The binder covers a surface of Arabidopsis thaliana Protein LURP-one-related 7 where several strands and loops meet the end of a helix. It is a nanobody (VHH) of 122 residues, and numbering runs sequentially along each chain.

Target sequence: MADSETPYHPDPEDLRRIPVDLFASKKLPGLSSGDLGFADSSEHLVFILRKSSSSLKSLLDSSGVPLFSISRLHNGVWELHKGDVEKRKDLVLTVKRTSKRFSKTESEVSFAGESSENLVIKGVPFQKSCTIYSQDSIVAQTSLMYKLRQIYVGRSKFRLTIFPGSIDHSLVVAMVAIFLQG

Starting binder: ELQLVESGGGLVQAGGSLTVSCAASGFTFDDYAMGWSRQAPGKERELVAGITSGGSTYYADTVKGRFTISRDNAKNTLYLQMNSLKPEDTAMYYCAADQWYDSSGYEYFDYWGQGTQVTVSG

In silico complex, binder last:
């Protein structure tokens, strides 16, 4: 059995085929009061969601550097722009509610530019439930961890699973944040 | 300091209607998810209805079609319109608020009011 030609280190594309879990919590090491943190399985912060006003939020990296600004328009449409809330640049995507039946909500994500493909988000925002679809494929999905009495005493938490694909994880987190806020 | 004050409770006959309201102060009302929970004597607290900052609503199966939650952000007020009331709707009704609302598992909300009693006779 000659395996000397097979590399022992994993192919980078194989590593990208594994789903990634992020854990949302209001109480994590290094997280400021009032922020919502998204951490990896080792409780290291990956993204921070910070509120600036009733209709304006920032998504930050683990170092606190602004990645996107999230704003709600008067007509109920949400916009995601690159950069800080004060220096907003290119529009990246919009999210618009397309259906609401009692507790169940559907929204459509439209990317700026020439992309012809939209995403669909379905779920129950009030219950931290959402699933993001690209046509027939699931891009990401939330799970309700705190119903199992998690070790994070007195805190509520949900899990966001991001499936392998081409969509940037920071965009997925932004879309979830928008959908769950309404 | 965040405060939630419920009002509008009382005695009503079965089949009747009642609106309870919740006046909020000490925070930016628009930013918060709001909800109504109820607790009948000897029973666990139950989330009855919720509304996100963006206006998406939730109703428990026991009240769907009879109760309507709404919010008036200009007046910092949350409402619960209760129609076709039944004796089993008798409970203390609590207003609640949360910036990053959690689901109905264990801790529904960070902030709670003192409650208003609704009693349905007949």
């Amino acid at each position: 059995m000659a395996d000397s030609e097979t590399p022992y280190h994993p192919d980078p594309e194989d590593l990208r085929r594994i789903p990634v879990d992020l854990f949302a919590s209001k109480k994590l090491p290094g997280l400021s009061s009032g922020d919502l943190g998204f951490a990896d399985s080792s409780e290291h912060l990956v993204f921070i969601l910070r509120k600036s006003s009733s209709s304006l939020k920032s998504l930050l990296d683990s170092s606190g550097v602004p990645l996107f600004s999230i704003s709600r328009l008067h007509n109920g449409v949400w916009e995601l722009h690159k950069g800080d809330v004060e220096k907003r640049k290119d529009l990246v995507l919009t999210v618009k509610r397309t259906s609401k039946r009692f507790s169940k909500t559907e929204s459509e994500v439209s990317f700026a530019g020439e992309s012809s493909e939209n995403l669909v988000i379905k779920g129950v925002p009030f219950q931290k439930s959402c699933t993001i679809y690209s046509q027939d494929s699931i891009v990401a999905q939330t799970s309700l961890m705190y119903k199992l009495r998690q070790i994070y005493v007195g805190r509520s938490k949900f899990r966001l699973t991001i499936f392998p694909g081409s969509i940037d994880h920071s965009l997925v987190v932004a879309m979830v944040a928008i959908f769950l806020q309404g | 300091e965040l405060q939630l004050v419920e009002s509008g409770g009382g005695l009503v006959q079965a089949g009747g209607s009642l609106t309870v309201s919740c006046a909020a102060s000490g925070f930016t009302f628009d930013d918060y998810a709001m909800g109504w929970s109820r607790q009948a004597p000897g029973k666990e607290r139950e989330l009855v209805a919720g509304i996100t900052s963006g206006g998406s609503t939730y109703y428990a199966d026991t009240v769907k079609g009879r109760f309507t939650i709404s919010r008036d952000n200009a007046k910092n007020t949350l409402y619960l319109q209760m129609n076709s009331l039944k004796p089993e709707d008798t409970a203390m009704y609590y207003c609640a608020a949360d910036q990053w609302y959690d689901s109905s598992g264990y801790e529904y909300f960070d902030y709670w009011g003192q409650g208003t009693q609704v009693t349905v006779s007949g």

Every structure here is predicted, and every binding outcome is computed from those models rather than measured. Each variant is compared with the working design, the best so far. At first this is the starting binder, which has no reliable modelled position on the target.

## Variant 1: aromatic swaps in CDR3

Does Trp100Phe + Tyr106Trp compromise predicted binding?

Prediction: No, binding is about the same. Both positions stay aromatic, and the binder cannot be placed with confidence before or after, so there are no contacts to compare.

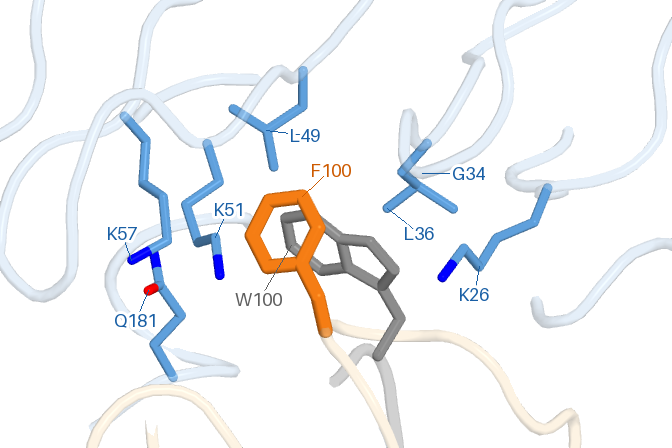
Trp100Phe, with the old side chain gray, the new one orange and target residues, including Leu36, Leu49 and Lys51, blue. Throughout, dashed lines are the polar contacts of just the one model drawn; only those that persist from model to model count as bonds in the text.

## Variant 2: positions 100, 101 and 106

Imagine the working design with Trp100Tyr + Tyr101Phe + Tyr106Trp. How does its modelled affinity compare?

Prediction: Comparable, and equally poor. Reshuffling these CDR3 rings still yields no dependable pose.

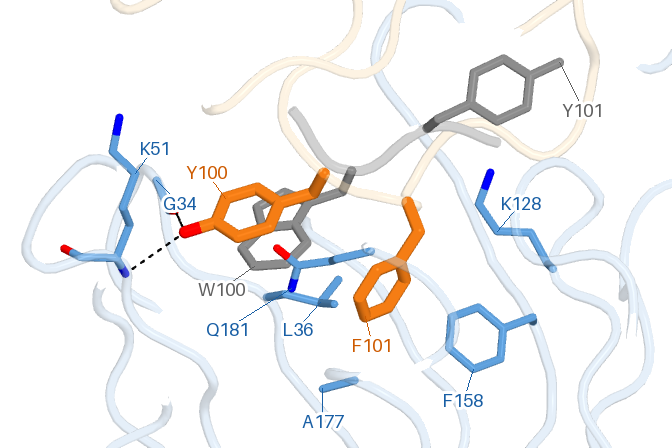
Tyr101Phe and Trp100Tyr, with target Leu36, Lys51, Lys128 and Phe158.

## Variant 3: position 104

Does Ser104Gln improve predicted binding?

Prediction: No, binding is just as poor. A longer polar side chain here in CDR3 leaves the placement unresolved.

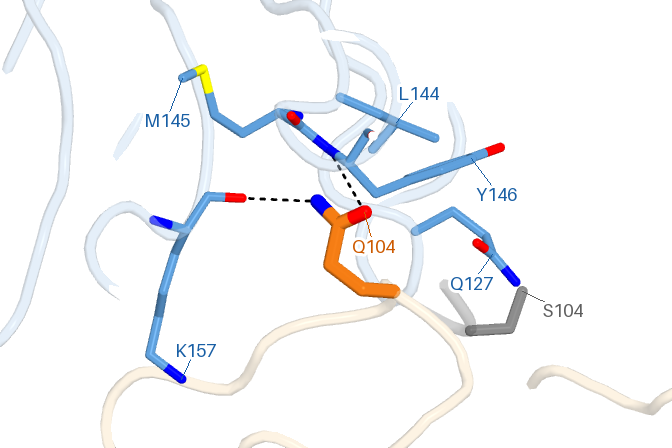
Ser104Gln, with target Gln127, Leu144 and Met145.

## Variant 4: position 100 alone

Does Trp100Tyr compromise predicted binding?

Prediction: It doesn't; it strengthens it, and this becomes the working design. A credible pose appears, with binder Tyr100 lying against target Leu36, Leu49, Lys51 and Lys57 and hydrogen bonding to the Lys51 backbone.

Leucines and lysine stems offer a ring a nonpolar surface, while the backbone can satisfy a hydroxyl, which may explain the fit. Context matters, though: the same substitution brings no gain alongside Tyr101Phe + Tyr106Trp in variant 2.

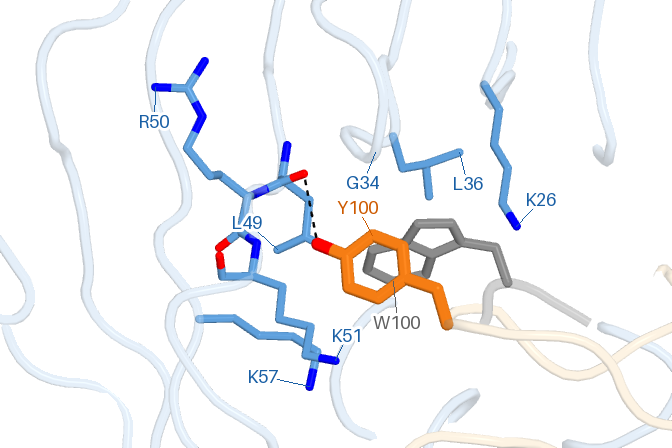
Trp100Tyr, with target Leu36, Leu49, Lys51 and Lys57.

## Variant 5: positions 103 and 106

Suppose the only changes are Ser103Trp + Tyr106Ser. How does the expected affinity compare?

Prediction: Lower than the working design's. Binder Ser103 only grazes target Phe126 and Lys128, and binder Tyr106 has no lasting contact, yet the pose becomes uncertain. Tryptophan may be too bulky at 103, or Tyr106 may support the loop.

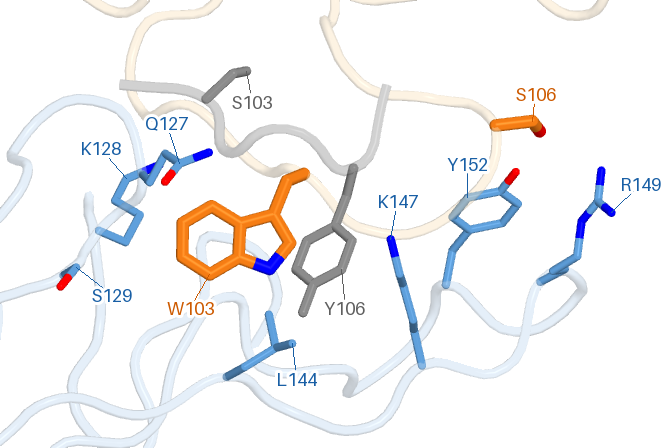
Ser103Trp and Tyr106Ser, with the old binder overlaid on the new pose beside target Gln127, Lys128 and Leu144.

## Variant 6: CDR2 and position 100

Does Thr52Leu + Ser56Lys + Tyr100Phe improve computed binding?

Prediction: No, binding declines. In the working design, CDR2 Thr52 rests on target Pro125 and Phe126, and CDR2 Ser56 on Pro125. Their hydroxyls bond to the target backbone at Gln181 and Gly182, respectively. The variant removes these hydroxyls and that of binder Tyr100, and no clear pose survives. Lost hydrogen bonds are a plausible cause, though no single substitution can be blamed.

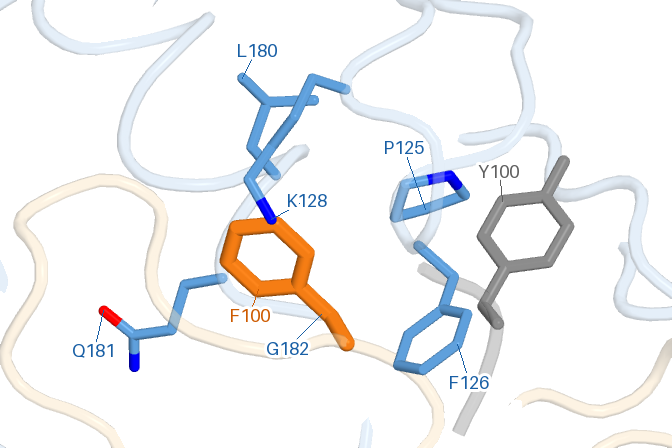
Tyr100Phe, with the old binder overlaid on the new pose beside target Pro125, Phe126 and Gln181.

## Variant 7: nonpolar side chains in CDR3

Does Tyr100Leu + Tyr101Phe + Tyr106Trp compromise predicted binding?

Prediction: Yes, slightly. Binder Tyr100 and Tyr101 both lean on target Leu36 and Leu49, with Tyr101 also reaching target Lys128. After the change, the placement is doubtful. Leucine offers neither a ring nor a hydrogen-bonding tip, which may contribute.

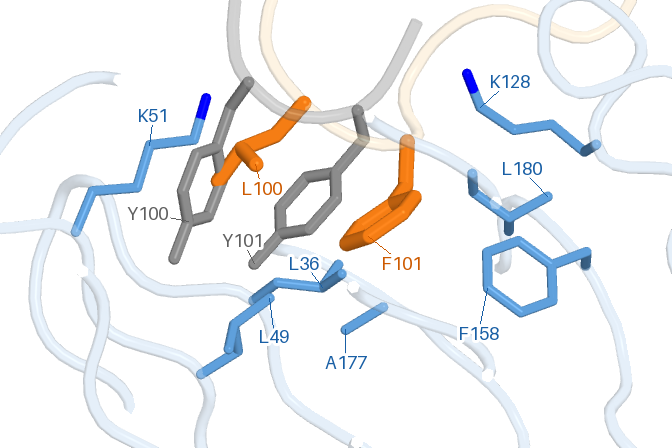
Tyr101Phe and Tyr100Leu, with target Leu36, Leu49 and Lys128.

## Variant 8: the framework and position 106

Imagine a version differing only by Thr62Ser + Lys64Glu + Tyr106Trp. How does its modelled affinity compare?

Prediction: Lower affinity. Binder Lys64 just brushes target Phe102, and the other two positions make no consistent contact. The variant has no trustworthy pose, and the contacts do not explain why.

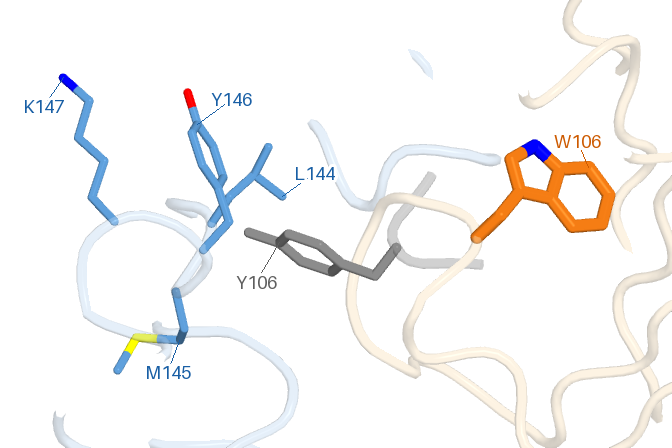
Tyr106Trp, with target Leu144, Met145, Tyr146 and Lys147.

## Variant 9: the middle of CDR3

Does Tyr101Phe + Asp102Gly + Ser103Glu + Tyr106Trp improve predicted binding?

Prediction: Yes, greatly, and all four substitutions carry forward. Binder Phe101 keeps the tyrosine's contacts with target Leu36, Leu49 and Lys128 and adds Phe158, Ala177, Leu180 and Gln181, a largely nonpolar pocket. Light contacts at binder 102 and 103 become specific: the Gly102 backbone bonds to target Lys128, while Glu103 forms a salt bridge with target Lys26 and rests against target Ser156. Binder Trp106 finds no steady partner.

This design differs from variant 2 only by Asp102Gly + Ser103Glu, so that pair matters in this background. Glycine's flexibility may let the neighbouring ring settle deeper.

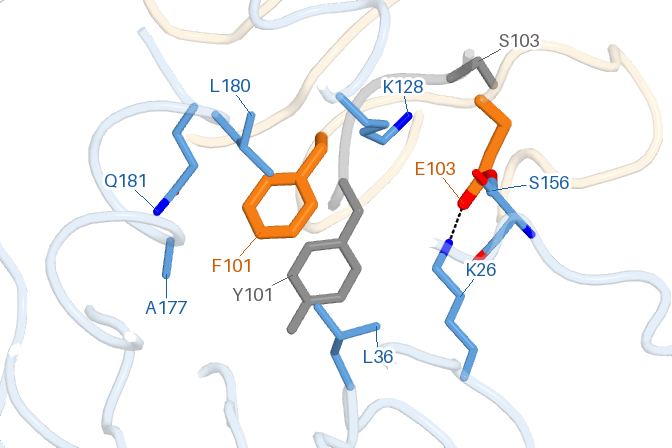
Tyr101Phe and Ser103Glu, with target Lys26, Leu36, Lys128, Ser156 and Leu180.

## Variant 10: CDR2 and position 110

Does Gly50Ile + Ser53Glu + Gly54Glu + Ser56Tyr + Asp110Trp compromise computed binding?

Prediction: Yes, severely. The working design's small CDR2 residues sit close to the target: Ser53 and Gly54 bond backbone to backbone with target Gln181, and Ser56 bonds to target Thr105 and Gly182. Larger side chains may crowd this fit, while Asp110Trp removes a salt bridge to target Lys26. The binder can no longer be placed reliably.

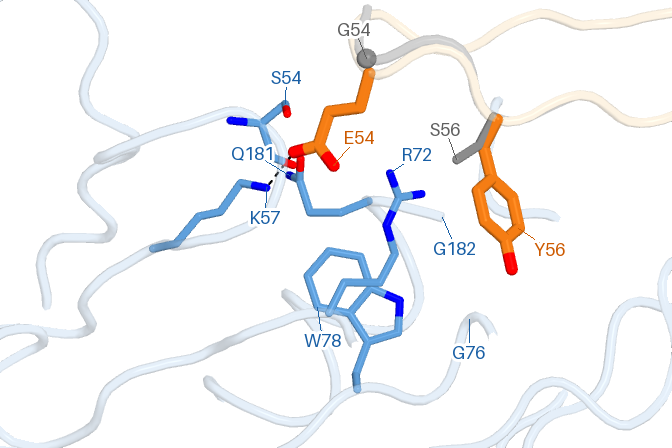
Ser56Tyr and Gly54Glu, with the old binder overlaid on the new pose beside target Arg72, Trp78 and Gln181.

## Variant 11: positions 55, 99 and 100

Picture the working design with Gly55Tyr + Gln99Thr + Tyr100Phe. How does its expected affinity compare?

Prediction: Far lower. Beforehand, the backbones of binder Gly55 and Gln99 bond to target Lys100 and Lys57, respectively, and the binder's Tyr100 hydroxyl bonds to the target backbone at Gly34 and Leu49. Afterwards the pose is unresolved. Losing that hydroxyl or glycine's flexibility could be responsible, but the effects are not separated.

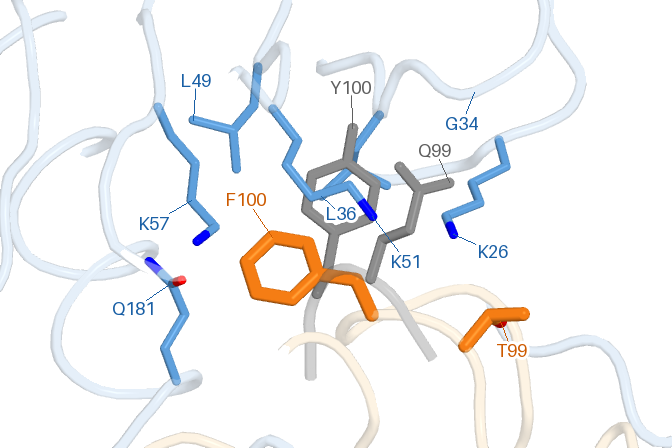
Tyr100Phe and Gln99Thr, with target Gly34, Leu49 and Lys57.

## Variant 12: all three CDRs

Does Phe27Arg + Gly35Ala + Ser53Glu + Tyr100Trp + Glu107Ser improve predicted binding?

Prediction: Yes, binding improves, making this the working design. Where binder Ser53 hydrogen bonds to target Arg72, Glu53 forms salt bridges with target Lys57 and Arg72, keeping the backbone bond to target Gln181. Binder Trp100 retains the bond to target Gly34 and spreads onto target Lys26, Arg50 and Lys51. Binder Ala35 skims target Phe126, while binder Arg27 and Ser107 make no steady contact.

The contacts point to positions 53 and 100, though neither is isolated. Both seem to depend on their surroundings, since Glu53 also appears in variant 10 and Trp100 in the starting binder.

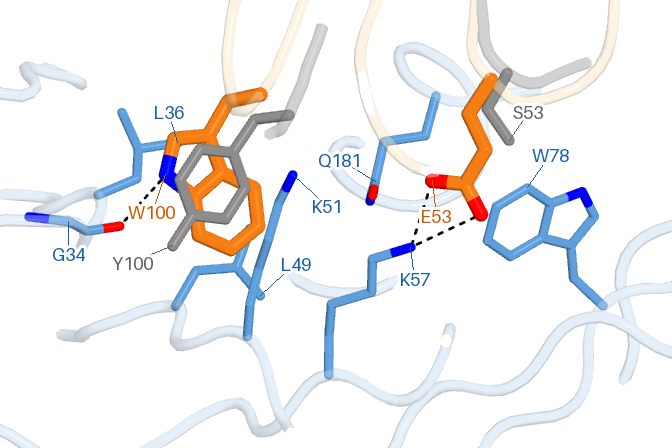
Tyr100Trp and Ser53Glu, with target Gly34, Leu36, Lys51, Lys57 and Gln181.

## Variant 13: moving a charge

Does Glu103Ser + Ser104Glu + Ser107Thr compromise modelled binding?

Prediction: No, binding is intact, and the working design stays. There, binder Glu103 now pairs with target Lys128 and hydrogen bonds to target Phe126, Gln127 and Ser156; serine makes only glancing contacts. However, binder Glu104 engages target Met145 and Lys157, and binder Thr107 bonds to target Arg149. The gains may offset the losses.

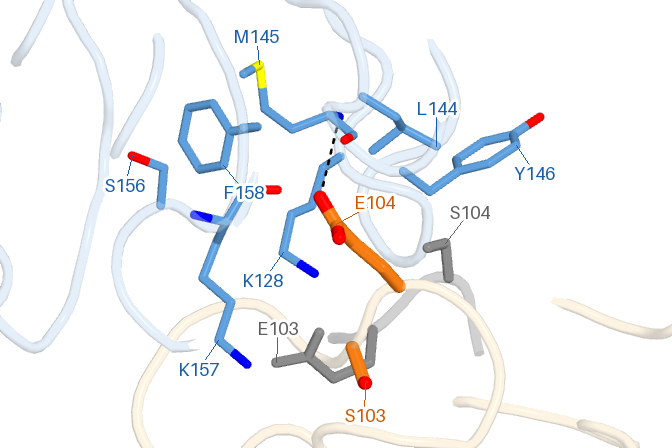
Glu103Ser and Ser104Glu, with target Lys128, Met145, Ser156 and Lys157.

## Variant 14: positions 103 and 107

Imagine making only Glu103Asp + Ser107Gln. How does the predicted affinity compare?

Prediction: Roughly unchanged, so neither substitution is kept. The shorter acid still reaches target Lys128 and Ser156, which may be enough, and binder Gln107 has no regular partner.

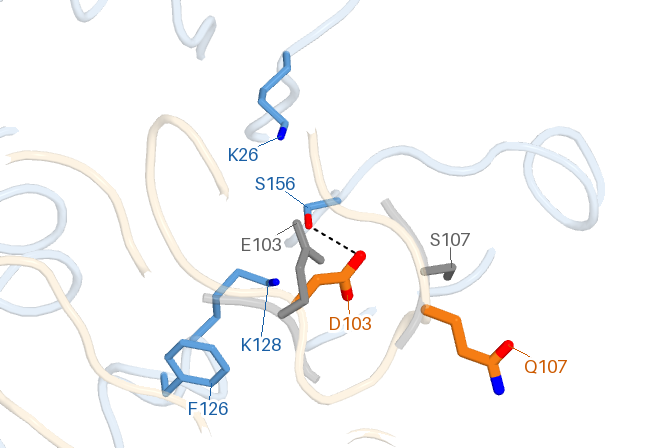
Glu103Asp and Ser107Gln, with target Lys26, Phe126, Lys128 and Ser156.

## The resulting design

The best design overall is variant 12, which builds on variants 4 and 9 and is predicted to bind far better than the start. Position 100 is back to its original tryptophan.

Final binder: ELQLVESGGGLVQAGGSLTVSCAASGRTFDDYAMAWSRQAPGKERELVAGITEGGSTYYADTVKGRFTISRDNAKNTLYLQMNSLKPEDTAMYYCAADQWFGESGWSYFDYWGQGTQVTVSG

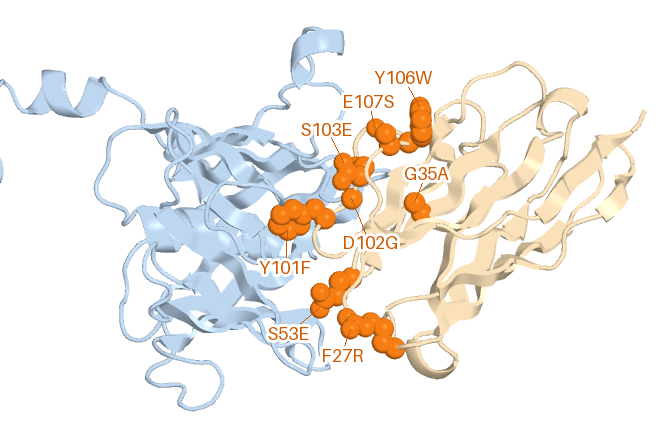
The whole final complex, with the target pale blue, the binder pale orange and side chains that differ from the start as orange spheres.

## What this target wants

The predictions favor neighbouring rings in CDR3. At binder position 100, tryptophan or tyrosine can cover target Leu36 and Leu49 while donating a hydrogen bond to the target backbone. At 101, phenylalanine fills the pocket by target Phe158 and Leu180, in designs that also carry binder Gly102.

Around these rings, the favored design meets positive charge with acids: binder Glu53 faces target Lys57 and Arg72, binder Asp31 faces target Lys51, and binder Asp98 and Asp110 face target Lys26. Binder Leu47, Thr52, Tyr58 and Phe109 gather around target Phe126. Binder positions 103, 104 and 107 tolerate several polar side chains.

The predictions disfavor variants that put bulk at binder positions 54 to 56, strip the hydroxyls from 52 and 56, remove the acid at 110, or leave 100 without a side-chain hydrogen-bond donor. Each of these cautions is inferred from substitutions made in combination.